# Fitting a nanobody to a rhodanese domain, mutation by mutation

How do you grip a surface where small serines and glycines, which offer little side chain to hold, lie among hydrophobic groups and charges of both signs? A binder has to cover the greasy parts without burying polar groups that lack a partner. That was the problem at this site on a rhodanese domain-containing protein from an Alphaproteobacteria bacterium.

Target sequence: MKFIKPKDLTEKSFILDVREEDEHKEESLEYNHILKPLKTLEPEIFIKEHKLSGDETINIICSSGGRASEAAQMFEKHGYDNVAVVIGGMIEADYEGVPIVRN

Starting nanobody: DVQLVESGGGLVQAGGSLGLSCAASGTLYNVLEMGWYRQAPGKQREMVATSIRPDVLDYADSAKGRFTISRDNAKNTVYLQMNSLKPEDTAVYYCNYLDEDENGEFVQYWGQGTQVTVSS

The predicted pose of the binder on its target:
Amino acid sequence: MKFIKPKDLTEKSFILDVREEDEHKEESLEYNHILKPLKTLEPEIFIKEHKLSGDETINIICSSGGRASEAAQMFEKHGYDNVAVVIGGMIEADYEGVPIVRN
Amino acid sequence: DVQLVESGGGLVQAGGSLGLSCAASGTLYNVLEMGWYRQAPGKQREMVATSIRPDVLDYADSAKGRFTISRDNAKNTVYLQMNSLKPEDTAVYYCNYLDEDENGEFVQYWGQGTQVTVSS
Repeated sequence: MKFIKPKDLTEKSFILDVREEDEHKEESLEYNHILKPLKTLEPEIFIKEHKLSGDETINIICSSGGRASEAAQMFEKHGYDNVAVVIGGMIEADYEGVPIVRN
Repeated sequence: DVQLVESGGGLVQAGGSLGLSCAASGTLYNVLEMGWYRQAPGKQREMVATSIRPDVLDYADSAKGRFTISRDNAKNTVYLQMNSLKPEDTAVYYCNYLDEDENGEFVQYWGQGTQVTVSS
């Protein structure tokens, strides 16, 4: 799996948020992203739904990076290796000044 | 040439405590994260606790209130104090460091793991 600093995400990044719905309602990235809680994530279905061919980097974010690493392992186990874990998750994204929506 | 060495694992009765430590040898440049993961037989390795920075800590729900991560950057050492242990905490525990090398490349290092067994 690869790693990316939050500040290197852009509005064009393909972003998968694996946090729970209640965490996401409290705060989320302004950048476009897909919310799919880790417990409901099925990589093969996800890949097909979004027509991912392996050229697209899936940038995976959670609160701190742990759940994102688990999700990255799941993708790799199903043969999708072009995944990047967002270092420090939403905590570091906030700290680094990545645009965040709060409710 | 970086090696992580865990210590402190063992057999303990439910309700007991164990302290794990992980020391690094070799050259590290900029350690961004230190953490503890665990893997039970037949399960995927899961995060237990992560230190994103010395003052920013995160825990899995299963560890909150029972486990404490701490790190000593001067010694490149990370610790996990495990209290109120339960049989479901039985696993091999791995330490993990994320380093940004001199070229700005991110390198993940894993220890070989230490067995924690909690008997009922």

All the structures and binding outcomes here came from computation, with nothing measured. Numbering runs sequentially along each chain rather than following an antibody scheme.

## p.Leu32Ile and p.Glu100Gly

In the starting nanobody, Leu32 of CDR1 grazed the target's Ile87, and Glu100 of CDR3 formed a salt bridge with the target's Lys5. With isoleucine and glycine in their places, the modelled interaction got weaker. No reliable bound structure emerged. Losing the salt bridge was a plausible cause, but the two mutations could not be judged separately.

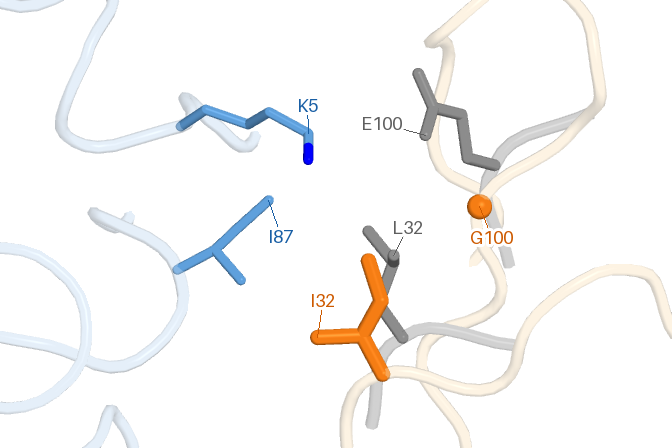
The p.Leu32Ile and p.Glu100Gly mutations, with old side chains in gray, new ones in orange, and target Lys5 and Ile87 in blue. In every panel, a dashed line is a polar contact in that particular model; some don't hold up in repeat predictions, and the text doesn't count them.

## p.Leu32Arg and p.Glu100Lys

This variant put positive charges at the same binder positions, replacing the leucine beside target Ile87 and the glutamate paired with target Lys5. It was expected to be a weaker binder than the start, and its placement on the target was uncertain. Lysine facing lysine may have turned attraction into repulsion, though the arginine could also have contributed.

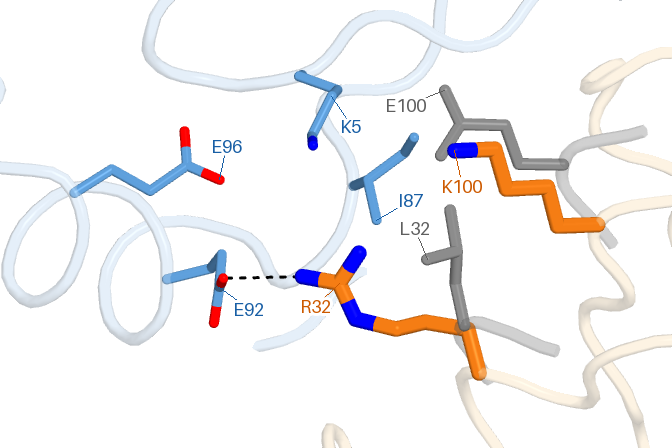
The p.Leu32Arg and p.Glu100Lys mutations near target Lys5, Ile87, Glu92 and Glu96.

## p.Arg53Phe

Arg53, in the binder's CDR2, made a salt bridge with target Glu92 and rested against target Tyr95. Phenylalanine here left the nanobody far less likely to bind, by the model, with no dependable picture of the complex. An aromatic ring can in principle stack on tyrosine, but it cannot pair with a carboxylate, which probably explained part of the loss.

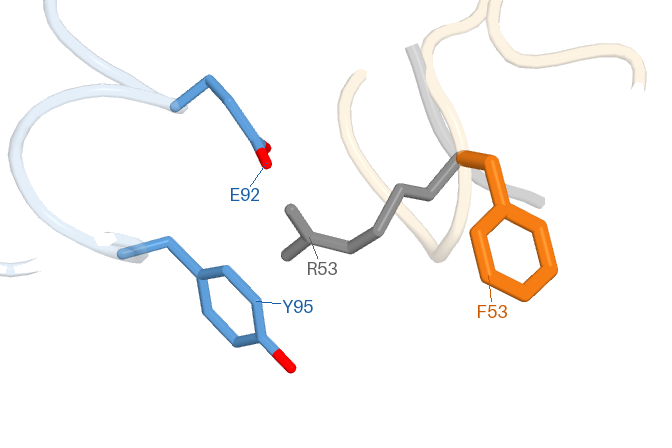
The p.Arg53Phe mutation beside target Glu92 and Tyr95.

## p.Arg53Val and p.Phe106Met

Valine replaced the same arginine, while methionine replaced Phe106 of CDR3, which lay against target Phe3, Lys5 and Ile87. Together they were expected to hurt badly. The model could not settle on a binding geometry. Giving up both a charge pair and a flat packing surface seemed a likely reason, although the share due to methionine was unknown.

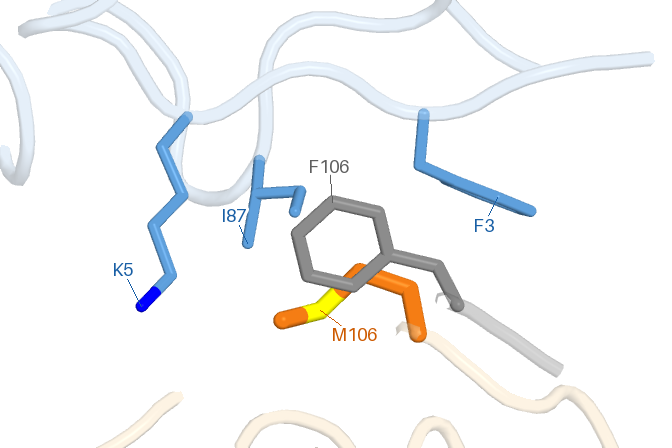
The p.Phe106Met mutation with target Phe3, Lys5 and Ile87.

## p.Val107Ile

The binder's Val107, in CDR3, had no lasting contact with the target. Lengthening it to isoleucine left the modelled interaction about the same. Isoleucine did not engage the target either, so the extra carbon presumably had little to act on. The starting nanobody remained the best design so far.

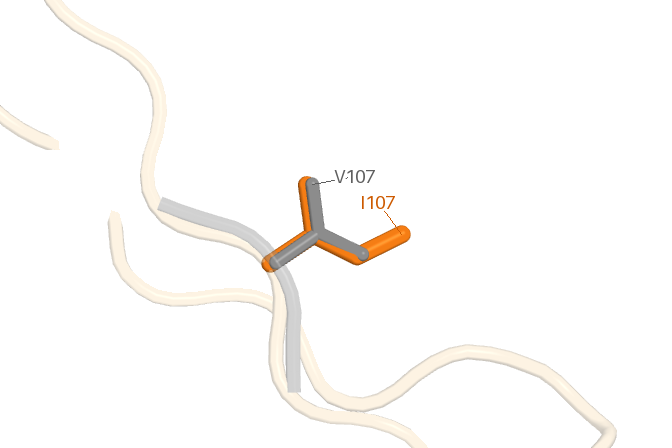
The p.Val107Ile mutation, with no target residue near enough to draw.

## p.Ile52Tyr

Ile52 of CDR2 nestled among target Ser64, Gly88, Ile91 and Glu92. Exchanging it for tyrosine was expected to hurt.

The tyrosine touched target Ile87, Gly88 and Glu92 and hydrogen-bonded to Glu92, but gave up Ser64 and Ile91. Elsewhere, binder Asp61 gained a salt bridge with target Lys39, while binder Asp58 stopped packing against target Ser64. The larger ring may have disturbed the fit of CDR2 by more than the new polar contacts repaid.

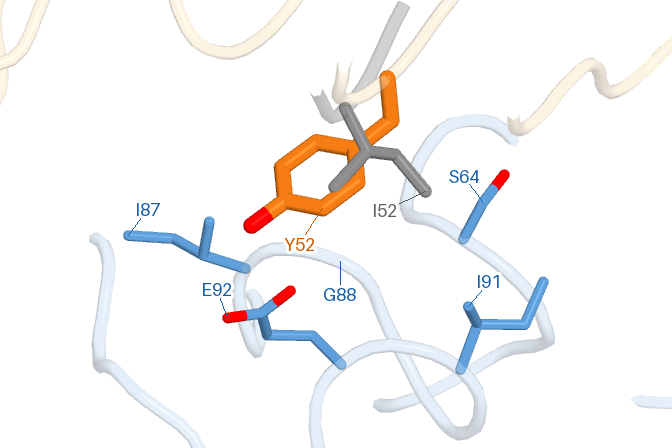
The p.Ile52Tyr mutation among target Ser64, Ile87, Gly88, Ile91 and Glu92.

## p.Glu33Tyr

Glu33 of CDR1 made a hydrogen bond to the backbone of target Gly88. When it became tyrosine, the modelled interaction got stronger, and this variant became the best design so far.

Tyr33 lost that hydrogen bond and only brushed target Phe3 and Ser69, so the contacts did not explain the gain. One possibility is that stripping water from the charged glutamate had cost more than its hydrogen bond returned.

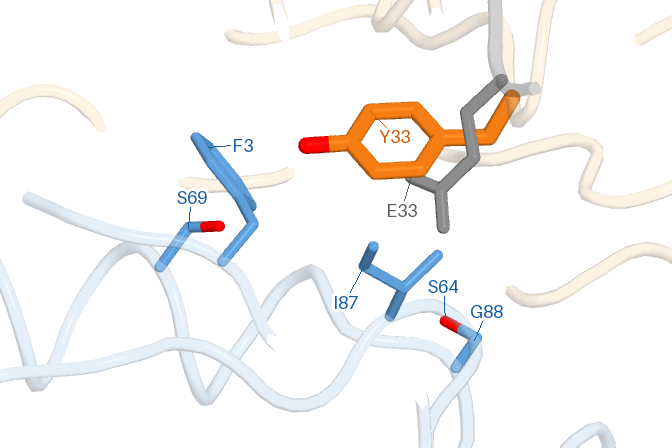
The p.Glu33Tyr mutation with target Phe3, Ser64, Ser69, Ile87 and Gly88.

## p.Ile52Pro and p.Leu57Thr

With Tyr33 in place, the binder's Ile52 touched target Ser64, Gly88 and Ile91, while Leu57, also in CDR2, had no persistent partner on the target. The variant carrying proline and threonine at these positions was expected to be a stronger binder, and both mutations were carried forward.

Pro52 touched only target Ser64, Thr57 stayed out of regular contact, and binder Arg53 gained packing against target Glu92. Proline restricts the backbone and may have held the loop in a favorable shape, but neither mutation was tested alone.

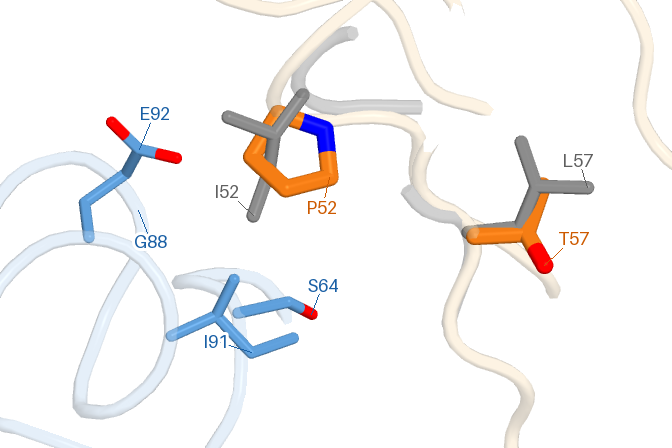
The p.Ile52Pro and p.Leu57Thr mutations with target Ser64, Gly88, Ile91 and Glu92.

## p.Pro52Glu

The binder's new Pro52, resting on target Ser64, was changed to glutamate. The modelled interaction got much weaker than that of the best design so far, and no trustworthy arrangement of the complex was found. A carboxylate here may have been partly buried or repelled by target Glu92, and the loop also lost proline's constraint.

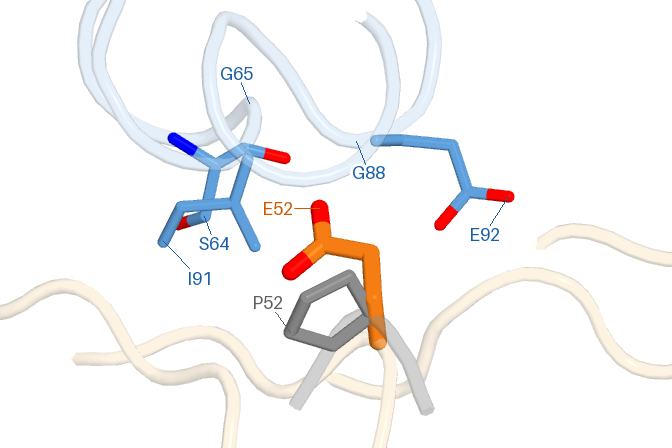
The p.Pro52Glu mutation near target Ser64, Gly65, Gly88, Ile91 and Glu92.

## p.Asp58Ser

Asp58 of CDR2 both hydrogen-bonded to target Ser64 and packed against it. By the model, a serine here made binding less likely. The hydrogen bond survived but the packing did not, suggesting that aspartate's reach or charge supplied something a short hydroxyl side chain could not.

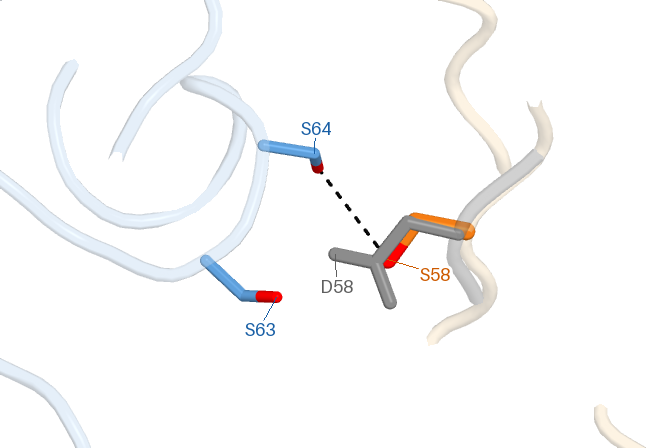
The p.Asp58Ser mutation beside target Ser63 and Ser64.

## p.Arg53Ala

In the best design so far, Arg53 lay against target Glu92 and Tyr95 and kept its salt bridge to Glu92. Trimming it to alanine was expected to give a weaker binder. Ala53 made no sustained contact with the target. Taken with the phenylalanine variant and, less cleanly, the valine one, this suggested that the position needed arginine's length and positive charge.

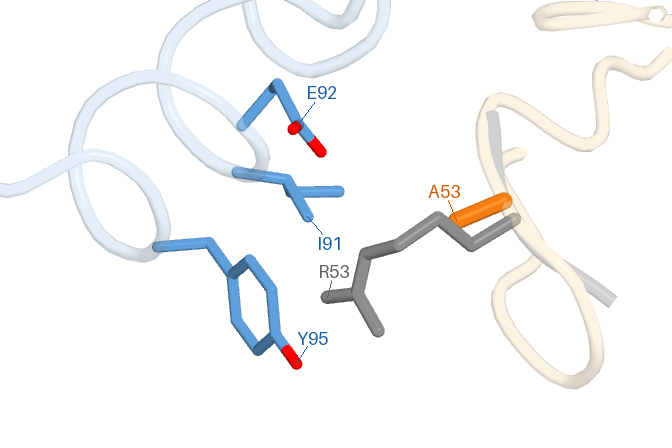
The p.Arg53Ala mutation with target Ile91, Glu92 and Tyr95.

## p.Thr50His

Thr50 of CDR2 formed a hydrogen bond with target Ser64. The histidine variant was about as likely to bind, by the model, and was not adopted. His50 hydrogen-bonded to both the side chain and backbone of target Ser64 and lay along Ser64, Gly65 and Gly66. These added contacts brought no clear benefit, perhaps because burying a larger polar group offset them.

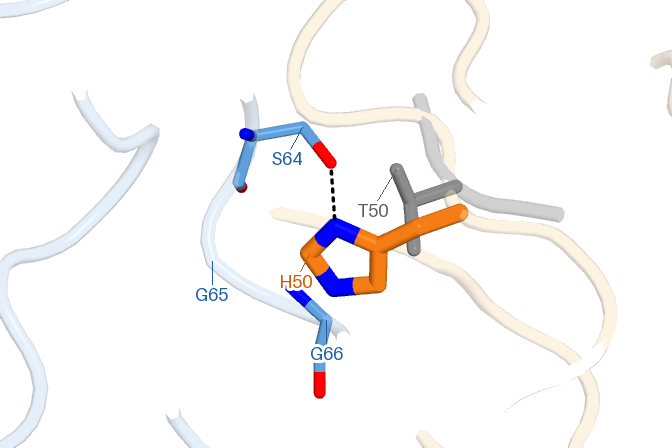
The p.Thr50His mutation alongside target Ser64, Gly65 and Gly66.

## p.Val56Ala

Val56 of CDR2 leaned on target Ile91. Shrinking it to alanine was expected to help, and the mutation joined the best design so far.

Ala56 still reached target Ile91, and binder Pro52 now touched target Gly88 and Ile91 too. Binder Arg53 lost its packing against target Glu92 but retained the salt bridge. The smaller side chain probably allowed the loop to settle more closely around Ile91.

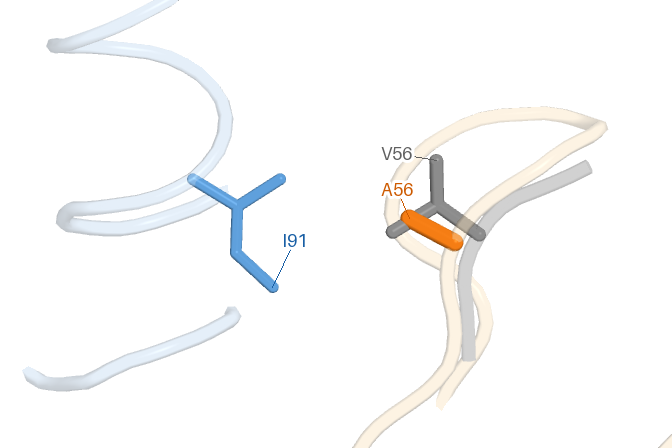
The p.Val56Ala mutation next to target Ile91.

## p.Leu98Ile

Leu98 of CDR3 contacted the target's hydrophobic Phe3 and Ile87. Its isomer isoleucine was expected neither to help nor to hurt appreciably, so leucine stayed.

Ile98 kept only the Phe3 contact. Binder Tyr33, Tyr37 and Arg53 gained packing against target Gly65, Gly66 and Glu92, respectively. Meanwhile, binder Ala56 left target Ile91, and a salt bridge from binder Asp61 to target Lys39, present by this stage, was lost. The gains and losses apparently balanced.

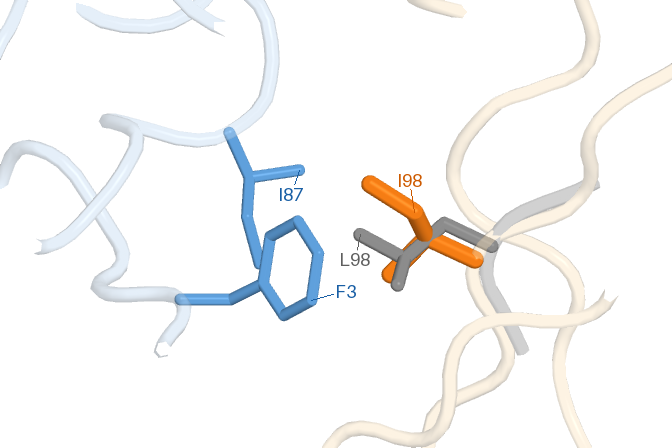
The p.Leu98Ile mutation with target Phe3 and Ile87.

## p.Leu98Tyr

The same binder leucine, still against target Phe3 and Ile87, was replaced by tyrosine. This variant was expected to be a much weaker binder. Tyr98 held on to Ile87 but lost Phe3. Binder Tyr37 gained contact with target Gly66, and binder Ala56 lost target Ile91. Since isoleucine had been tolerated, the site seemed to suit an aliphatic side chain better than a long ring with a polar tip.

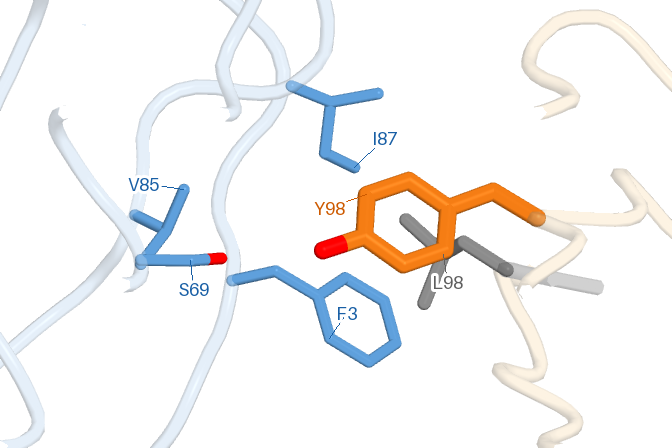
The p.Leu98Tyr mutation among target Phe3, Ser69, Val85 and Ile87.

## p.Leu32Phe

In the best design so far, Leu32 of CDR1 sat against target Ile87. Phenylalanine in its place made the modelled interaction far weaker.

The ring touched target Ile87 and Glu92, and binder Asp61 lost its salt bridge to target Lys39. That bridge had also vanished with p.Leu98Ile at no clear cost, so its loss was an incomplete explanation. The ring may have crowded the interface or shielded Glu92 from water.

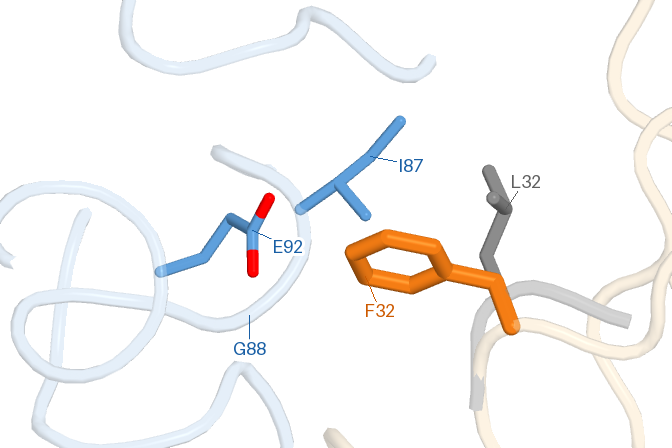
The p.Leu32Phe mutation near target Ile87, Gly88 and Glu92.

## The design with p.Glu33Tyr, p.Ile52Pro, p.Val56Ala and p.Leu57Thr

The best design overall carried these four mutations. It was expected to be a much stronger binder than the starting nanobody, and its interface was predicted with confidence.

Final sequence: DVQLVESGGGLVQAGGSLGLSCAASGTLYNVLYMGWYRQAPGKQREMVATSPRPDATDYADSAKGRFTISRDNAKNTVYLQMNSLKPEDTAVYYCNYLDEDENGEFVQYWGQGTQVTVSS

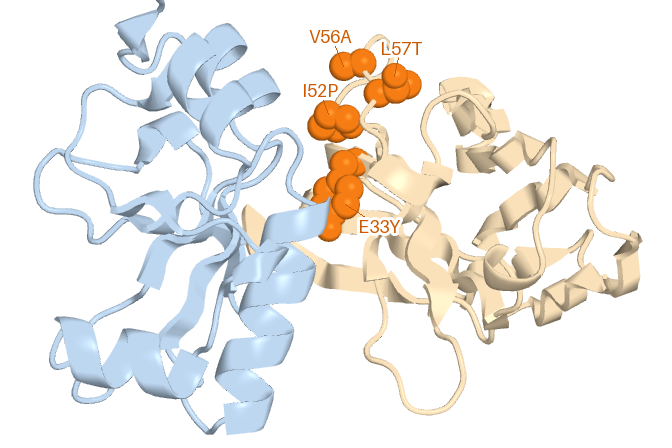
The whole final complex, with the target in pale blue, the binder in pale orange, and side chains that differ from the start as orange spheres.

## What this target wants from a binder

The predictions favored a compact CDR2 fitted against target Ser64, Gly88 and Ile91. That meant alanine at binder position 56 and proline at 52, the latter introduced together with Thr57. They also favored binder Arg53 reaching target Glu92 and Tyr95, and binder Asp58 at target Ser64. Either threonine or histidine at binder position 50 could hydrogen-bond to that serine.

At the hydrophobic patch formed by target Phe3 and Ile87, the model preferred medium-sized aliphatic side chains: leucine at binder position 32, and leucine or isoleucine at 98. Nearby, it preferred tyrosine to glutamate at binder position 33. Binder Phe106 covered the patch and binder Glu100 paired with target Lys5, and both looked worth keeping, though neither was mutated alone. The framework added contacts that were never directly tested, including binder Gln44 and Met47 with target Glu70, and binder Asp61 with target Lys39.

The predictions argued against aromatic bulk at binder positions 32, 52 and 98, a negative charge at 52, shortening Asp58, and replacing Arg53. Close fit and well-placed charge appeared to matter more than simply adding contacts.